# Fitting a nanobody to an archaeal PRC-barrel protein

A binder at this site has to cover greasy side chains without stranding the polar groups around them. The target, an archaeal PRC-barrel domain-containing protein, offers valine and isoleucine on its strands, among tyrosines, exposed loop backbone and charges of both signs. All structures and outcomes here were predicted computationally, and none was confirmed by experiment.

Target sequence: MAKDEPIKSKALFNKVVITNKGYRLGDVDNIIFVVQTGELIKLVLTNQSAYAINLDLEKENGKSVIPYNTIINVGDYIIVDEQKLKEKIF

Starting nanobody: QVQLVESGGGLVQPRGSLRLSCAASGFTFSTYFMSWYRQAPGKEREMVSTILPKGGVINYSDSVKGRFTISRDNAKNTVYLHMNSLKPEDTAVYYCNAFSRGDEPWGQGTQVTVSS

In silico complex, binder last:
Amino acid sequence: MAKDEPIKSKALFNKVVITNKGYRLGDVDNIIFVVQTGELIKLVLTNQSAYAINLDLEKENGKSVIPYNTIINVGDYIIVDEQKLKEKIF
Amino acid sequence: QVQLVESGGGLVQPRGSLRLSCAASGFTFSTYFMSWYRQAPGKEREMVSTILPKGGVINYSDSVKGRFTISRDNAKNTVYLHMNSLKPEDTAVYYCNAFSRGDEPWGQGTQVTVSS
């Protein structure tokens, strides 16, 4: 499937992250994945917006993170599902 | 210097129309997302719509969907908000916002008043 094609991790870096409601969250700074499986689990943000700060996102070493399962689309920009992001279900 | 300047606001009767413009300078306009926000008295600023750098619309808020249209002209470094079927609830200061990697400039706003 086209969505399952491998991509190089550098293709994610510095992309603008926005929600499907049109709010900017920040830029991709880093990725977190499980080495044993290669599964991407989080994007790490830099330059986060005031909107992202007010969402009180989970943090890794002081930076906000986006769970991979919230990503709707990866292209020139990364679009995330705002509702999933706000749910913060554990 | 980065500048966003809104214009086209004013007083309008219900069911009327206005076109807002936001002229941009000091950055590469065609690489920026452009948004309109609004803030009514006593309320928090809310998203109205966001348009992608190449012109696709990512969102309209539910309160304006079907009545407002965002568009951009990258040759003129300008984003527009075409507002139709205006209601008193649309009364607000409308703000232009731009964003790209690391940058989020704002305009000063333009007042739209829909009289009852």

Numbering runs sequentially along each chain, without an antibody scheme. Every swap was made in the nanobody, on the best design up to that point, called the template.

At the start, the binder's Phe33 in CDR1 and Phe99 in CDR3 covered target Val16 and Ile18. Framework residues Tyr37 and Met47 met target Tyr23, while Thr50 and Asn59 in CDR2 hydrogen-bonded to the backbone of target Gly22 and Lys21, respectively.

## Leu52→Phe and Gly102→Tyr

Leu52 in CDR2 lay against target Tyr77, and the backbone of Gly102 in CDR3 hydrogen-bonded to target Asp27. With both made aromatic, predicted binding was essentially unchanged, and the template stayed. Phe52 still met Tyr77, but Tyr102 found no lasting partner, so the added bulk apparently bought little.

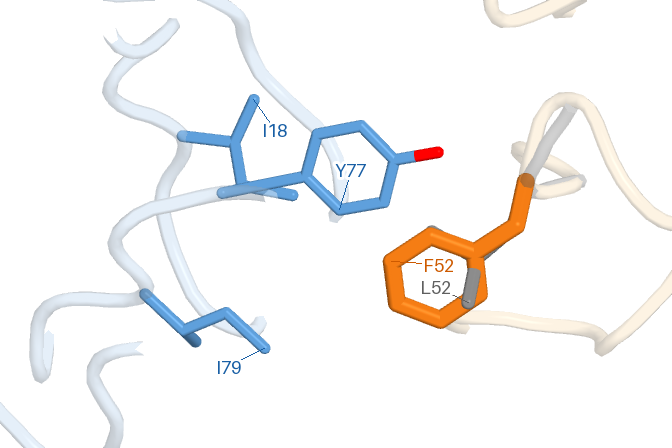
Leu52→Phe near target Ile18, Tyr77 and Ile79, with the old side chain gray, the new one orange and the target blue. Only one of the repeated predictions is pictured each time, with dashes for its possible hydrogen bonds; the text counts only contacts that most of the models share.

## Phe33→Ile and Gly102→Ser

Phe33 spanned target Val16, Ile18 and Tyr77, while Gly102 held its bond to Asp27. This design was expected to be a weaker binder. The smaller Ile33 fell short of Val16, Ser102 made no regular contact, and binder Ser100 lost its backbone bond to target Arg24. Either thinner hydrophobic cover or a disturbed CDR3 could have been responsible.

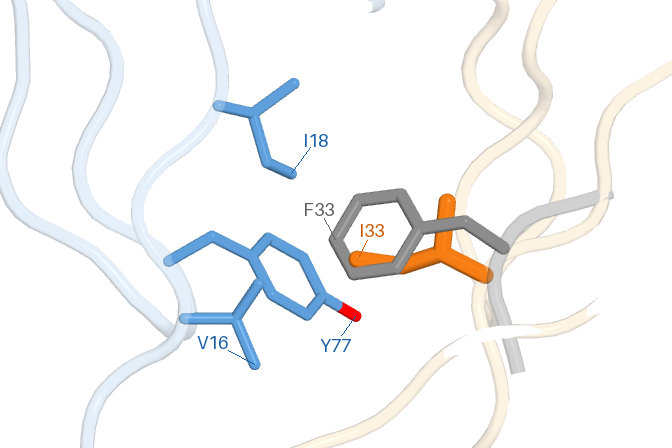
Phe33→Ile beside target Val16, Ile18 and Tyr77.

## Arg101→Leu and Gly102→Thr

These CDR3 neighbors both met target Asp27, and Arg101 also touched Asn14. Predicted affinity came out lower. Leu101 kept those contacts and added target Lys15 and Val16, but the backbone bonds from binder positions 100 and 102 disappeared. A leucine side chain cannot hydrogen-bond, so it may have been poor compensation on this polar edge.

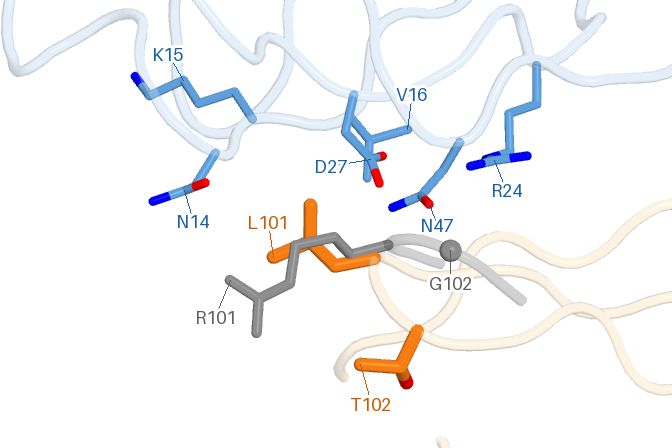
Arg101→Leu and Gly102→Thr near target Asn14, Lys15, Val16, Arg24 and Asp27.

## Ser100→Asn and Arg101→His

Ser100 bonded through its backbone to target Arg24, and Arg101 rested against Asn14 and Asp27. Predicted binding improved, making this the new template. Asn100 only grazed the target, whereas His101 touched Val16 and hydrogen-bonded to Asp27 and the Asn14 backbone. A compact ring offering both surface and hydrogen bonds plausibly outweighed the lost backbone bonds at positions 100 and 102, though the swaps were not separated.

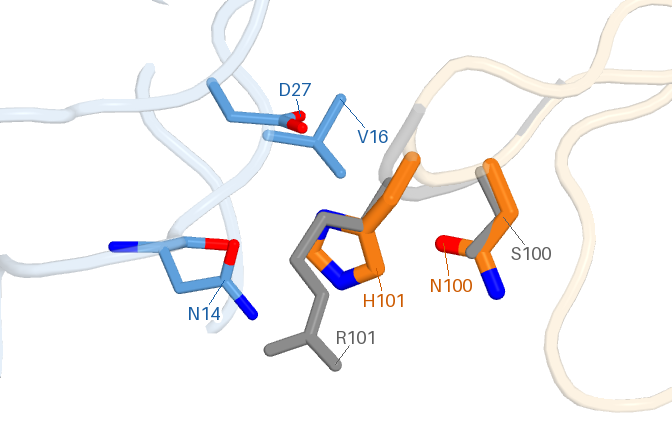
Ser100→Asn and Arg101→His with target Asn14, Val16 and Asp27.

## Thr31→Asn and Ile58→Leu

Thr31 in CDR1 had no persistent partner, and Ile58 in CDR2 touched target Ile18 and Asn20. The pair gave higher predicted affinity and was carried forward. Asn31 remained uninvolved, while Leu58 lay across Ile18, Gly22 and Ile79, and binder Leu52 slipped off Tyr77. Leucine's different branching may have suited this hydrophobic patch, but an indirect contribution from Asn31 could not be excluded.

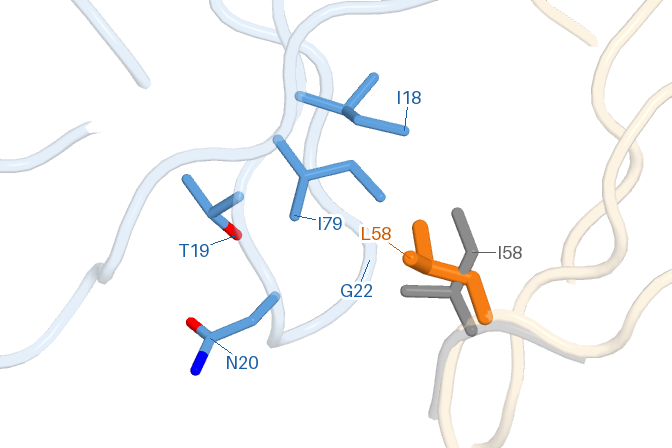
Ile58→Leu among target Ile18, Thr19, Asn20, Gly22 and Ile79.

## Leu52→Tyr and Gly56→Glu

Within CDR2, Leu52 now just brushed target Ile18, and Gly56 had no regular contact. Replacing them left predicted binding about level, so neither swap was kept. Tyr52 reached Tyr77 and Glu56 stayed unengaged. Any gain may have been offset as binder Phe33 left target Val16 and Leu58 left Ile79.

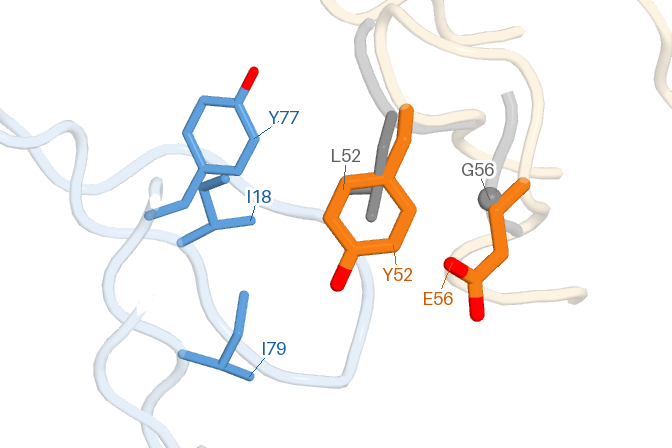
Leu52→Tyr and Gly56→Glu, shown with target Ile18, Tyr77 and Ile79.

## Phe33→Tyr and Pro53→Ile

Phe33 covered target Val16, Ile18 and Tyr77, and Pro53 in CDR2 leaned on that same tyrosine. Predicted affinity dropped sharply. Tyr33 missed Val16 and Ile53 left the target, although binder Phe99 and Leu52 picked up those contacts. A hydroxyl in hydrophobic surroundings, or the loss of proline's restraint on the loop, might explain the drop.

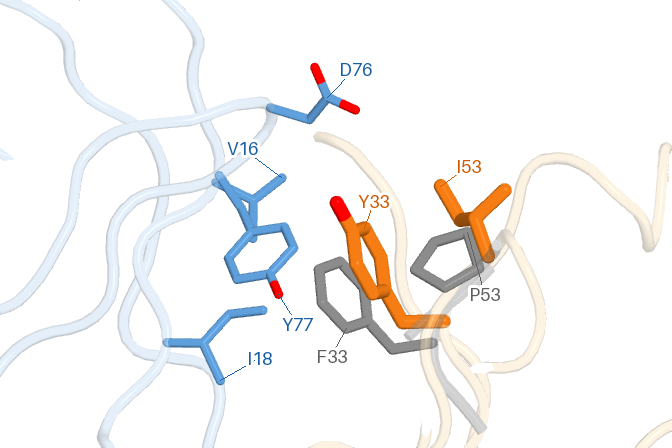
Phe33→Tyr and Pro53→Ile near target Val16, Ile18, Asp76 and Tyr77.

## Asn31→Asp and Leu58→Phe

Asn31 had no stable contact, while Leu58 sat on target Ile18, Gly22 and Ile79. The result was expected to be a much weaker binder. Phe58 kept those partners and added Asn20, but binder Thr50, Pro53 and His101 each lost a contact. The larger ring may have displaced the nanobody, although the new charge on the unengaged Asp31 could also have mattered.

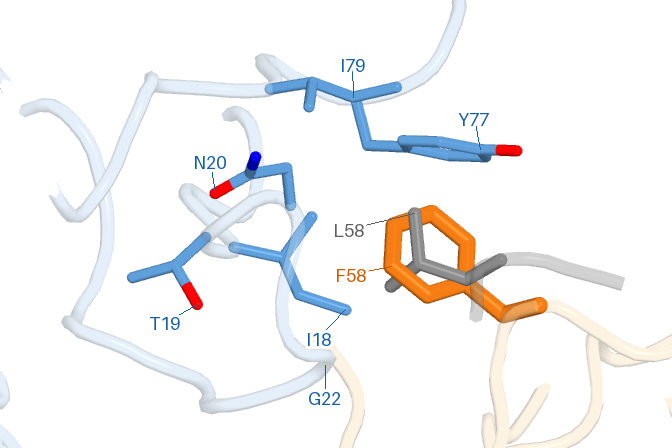
Leu58→Phe against target Ile18, Thr19, Asn20, Gly22, Tyr77 and Ile79.

## Phe33→Leu and Leu58→Asn

Phe33 and Leu58 both covered target Ile18, with the first also reaching Val16 and Tyr77 and the second Gly22 and Ile79. Predicted binding was greatly reduced. No reliable arrangement of the complex emerged, so new contacts could not be read. Shrinking one hydrophobic side chain and making the other polar probably left too little to cover the patch.

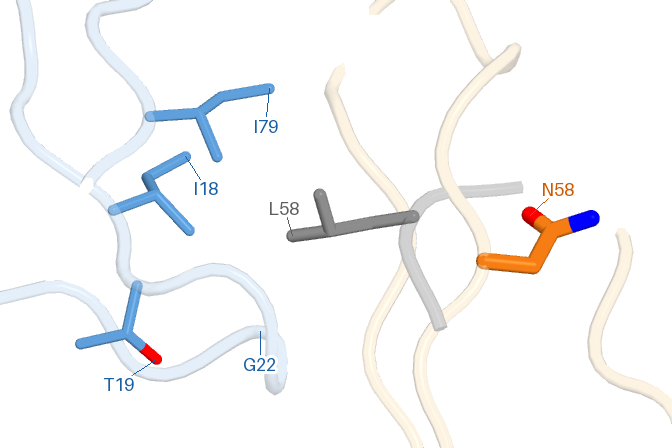
Leu58→Asn with target Ile18, Thr19, Gly22 and Ile79.

## Phe33→Tyr and Ser35→Gly

This design paired the tyrosine swap, over target Val16, Ile18 and Tyr77, with a change at CDR1 Ser35, which skimmed Gly22. Predicted affinity was far lower, and the binder's placement was again uncertain. Glycine may have loosened the strand supporting position 33, adding to any cost of the hydroxyl.

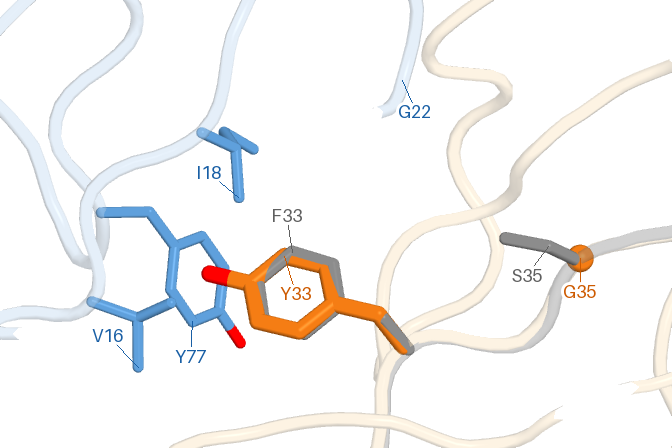
Phe33→Tyr and Ser35→Gly, laid onto the template's pose, with target Val16, Ile18, Gly22 and Tyr77.

## Leu52→Asp and Leu58→Ile

Leu52 made only glancing contact with target Ile18, whereas Leu58 covered Ile18, Gly22 and Ile79. Predicted binding hardly moved, and the template was retained. Asp52 hydrogen-bonded to Tyr77, and Ile58 touched Ile18 and Tyr77. Position 52 seemed permissive, and either isoleucine served about as well as leucine at 58 or the new bond made up the difference.

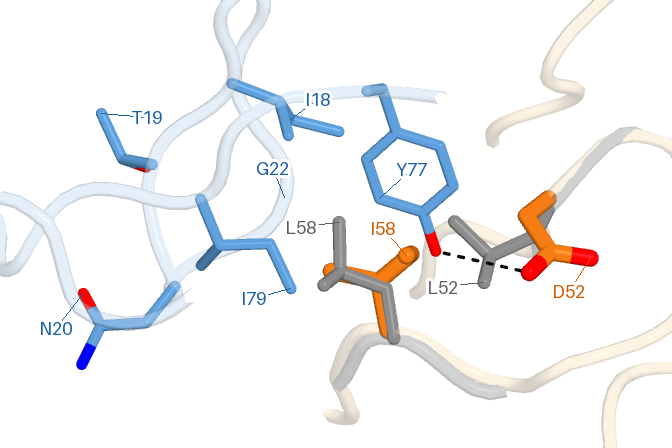
Leu52→Asp and Leu58→Ile near target Ile18, Gly22, Tyr77 and Ile79.

## Asn59→Trp and Glu104→Asp

Asn59 hydrogen-bonded to the backbone of target Lys21, and Glu104 in CDR3 formed a salt bridge with Arg24. Together the swaps reduced predicted binding. Asp104 preserved the bridge, but Trp59 touched Lys21 without the bond. Binder Thr50 switched its bond from Gly22 to Lys21, and Leu58 left Ile18 and Ile79, suggesting that the bulky indole pushed CDR2 out of register.

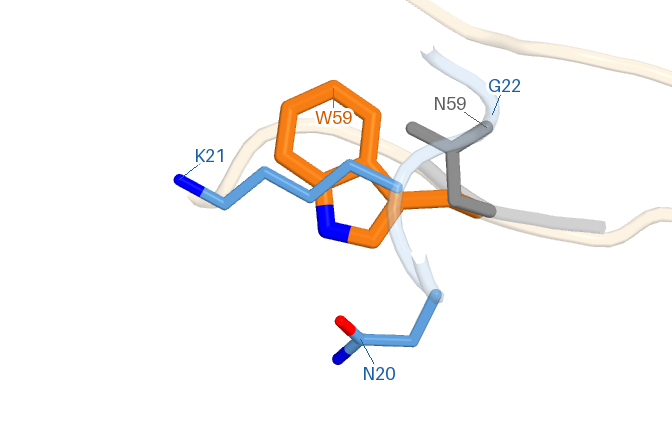
Asn59→Trp beside target Asn20, Lys21 and Gly22.

## Leu52→Gly and Pro53→Phe

Leu52 lay at the fringe of target Ile18, and Pro53 rested on Tyr77. A weaker binder was predicted. Gly52 grazed Tyr77 and Phe53 met both Asp76 and Tyr77, yet binder Leu58 moved off Gly22 and Ile79. Adding a glycine while removing a proline may have made CDR2 too flexible.

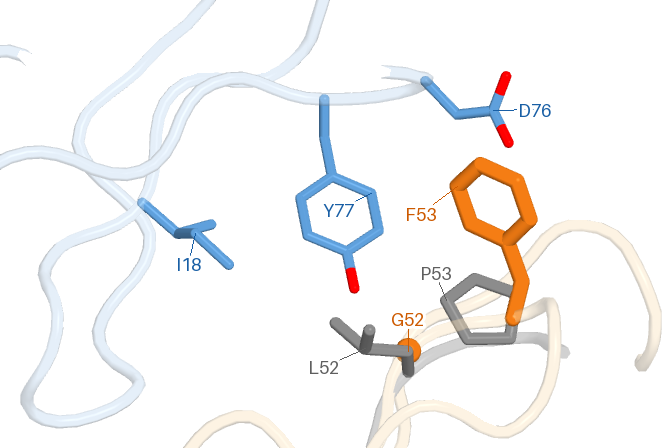
Leu52→Gly and Pro53→Phe with target Ile18, Asp76 and Tyr77.

## Pro53→Ile and Lys54→Asn

Pro53 touched target Tyr77, and its CDR2 neighbor Lys54 formed a salt bridge with Asp76. Predicted affinity fell. Ile53 had no lasting contact and Asn54 merely brushed Tyr77. Giving up both the proline ring and the charge pair likely weakened the hold on this target loop.

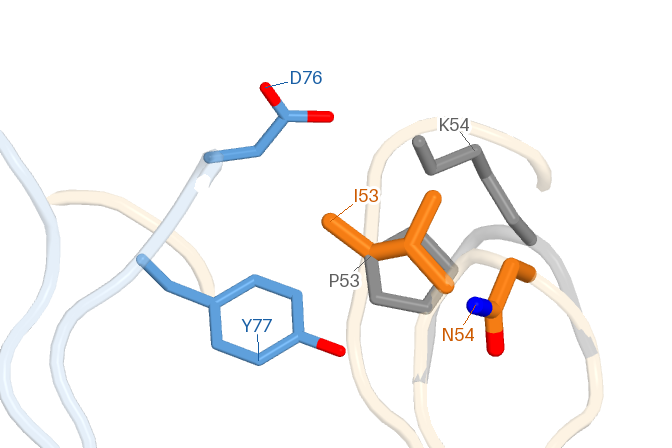
Pro53→Ile and Lys54→Asn facing target Asp76 and Tyr77.

## Phe33→Tyr and Pro53→Arg

Phe33 and Pro53 shared target Tyr77, with the phenyl ring also covering Val16 and Ile18. This combination was expected to bind more weakly than the template. Tyr33 kept all its partners, and Arg53 traded Tyr77 for a salt bridge to Asp76. The contacts alone did not explain the loss, though a buried hydroxyl or a looser loop remained possible.

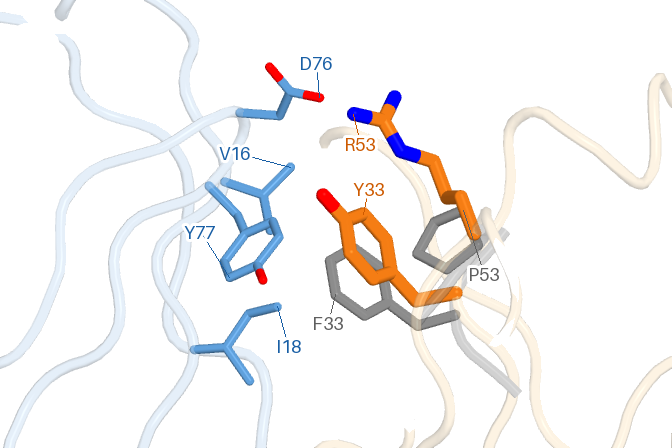
Phe33→Tyr and Pro53→Arg near target Val16, Ile18, Asp76 and Tyr77.

## Gly102→Leu and Glu104→Leu

Gly102 by now only skimmed target Arg24, the salt-bridge partner of Glu104. With leucine at both positions, predicted binding improved, and this became the template. Neither leucine made substantial contact. Instead, binder Asp103 took over the bridge to Arg24, and the His101 backbone gained a hydrogen bond to it. The benefit was probably indirect, through a rearranged CDR3.

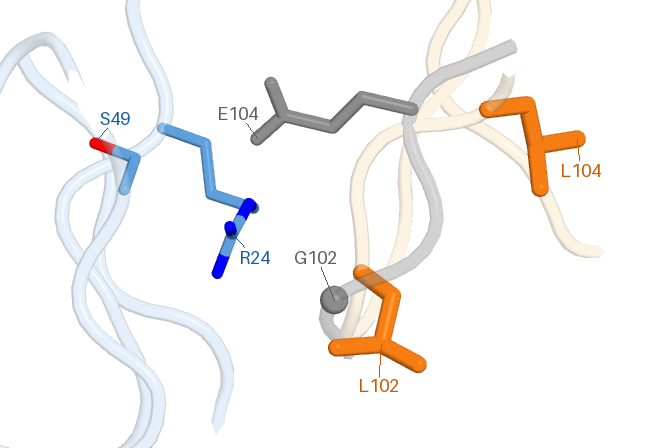
Gly102→Leu and Glu104→Leu near target Arg24 and Ser49.

## His101→Arg and Leu104→Glu

Both swaps restored starting residues. His101 touched target Asn14 and Val16 and bonded to Arg24 and Asp27, while Leu104 had no regular partner. Predicted binding was severely reduced. Arg101 hydrogen-bonded to Asn14 but lost Val16 and both of histidine's bonds, and Glu104 reclaimed Arg24 from binder Asp103. The network formed by His101 and Asp103 appeared to be the better fit.

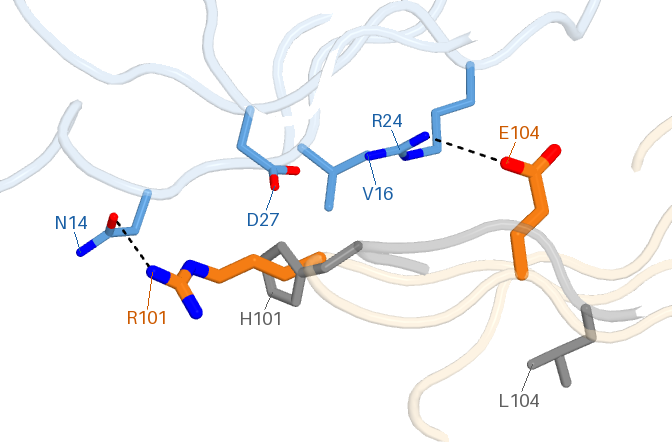
His101→Arg and Leu104→Glu with target Asn14, Val16, Arg24 and Asp27.

## Pro53→Asp and His101→Trp

Pro53 sat against target Tyr77, and His101 engaged Asn14, Val16, Arg24 and Asp27. Far lower affinity was predicted, with no dependable binding geometry. Tryptophan may have been too large for histidine's place, and Asp53 would have put a negative charge near target Asp76.

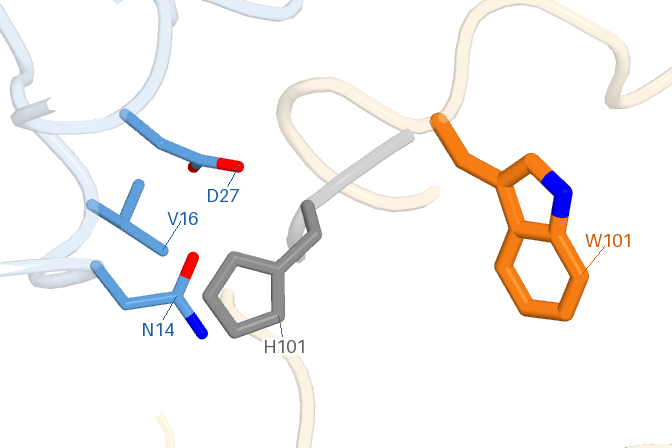
His101→Trp, laid onto the template's pose, with target Asn14, Val16 and Asp27.

## Leu58→Phe and Asn100→Tyr

Leu58 covered target Ile18, Gly22 and Ile79, while Asn100 lightly touched Val16 and Arg24. The design was expected to be a weaker binder. Phe58 added Thr19 and Asn20, and Tyr100 met Val16, but binder Phe33 lost Val16, Thr50 lost close contact with Gly22, and the Lys54 bridge to Asp76 broke. The added bulk seemed once more to displace established contacts.

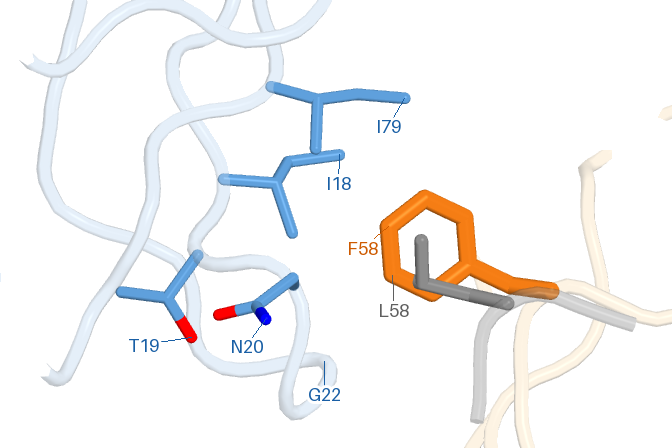
Leu58→Phe among target Ile18, Thr19, Asn20, Gly22 and Ile79.

## The resulting nanobody and its site

The best design carried Thr31→Asn, Ile58→Leu, Ser100→Asn, Arg101→His, Gly102→Leu and Glu104→Leu. Its predicted affinity was much higher than that of the starting nanobody, and its interface was modelled with confidence.

Final sequence: QVQLVESGGGLVQPRGSLRLSCAASGFTFSNYFMSWYRQAPGKEREMVSTILPKGGVLNYSDSVKGRFTISRDNAKNTVYLHMNSLKPEDTAVYYCNAFNHLDLPWGQGTQVTVSS

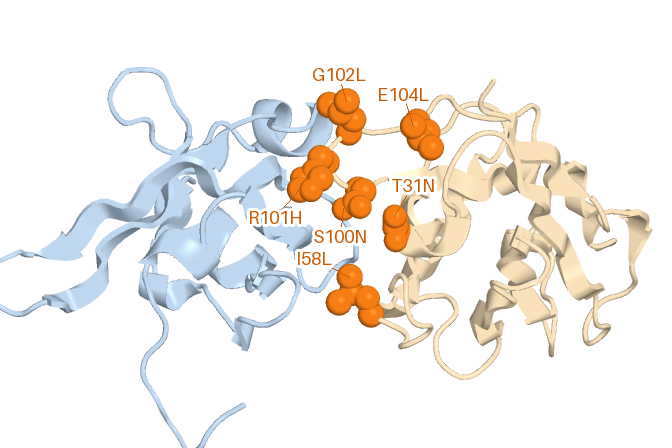
The final complex, with the target pale blue, the binder pale orange and side chains that differ from the start as orange spheres.

The predictions favored closely fitted hydrophobic cover for target Val16, Ile18, Tyr77 and Ile79, supplied by phenylalanine at binder position 33, proline at 53 and leucine or isoleucine at 58. Binder Phe99 on target Ile18 and Arg24, and Tyr37 and Met47 on Tyr23, persisted but were never varied.

Around that core, they favored compact polar partners: binder Thr50 and Asn59 for the target's Gly22 and Lys21 backbone, and His101 for Asp27 and Arg24. Charges were paired through binder Lys54 with target Asp76 and binder Asp103 with target Arg24, the latter appearing with leucines at 102 and 104. Binder position 52 tolerated varied chemistry.

Because swaps came in pairs, individual blame remained uncertain. Still, the predictions argued against replacing binder Phe33, Pro53 or His101, and against large rings at 58 or 59, where touching more of the target could come at the cost of neighboring contacts.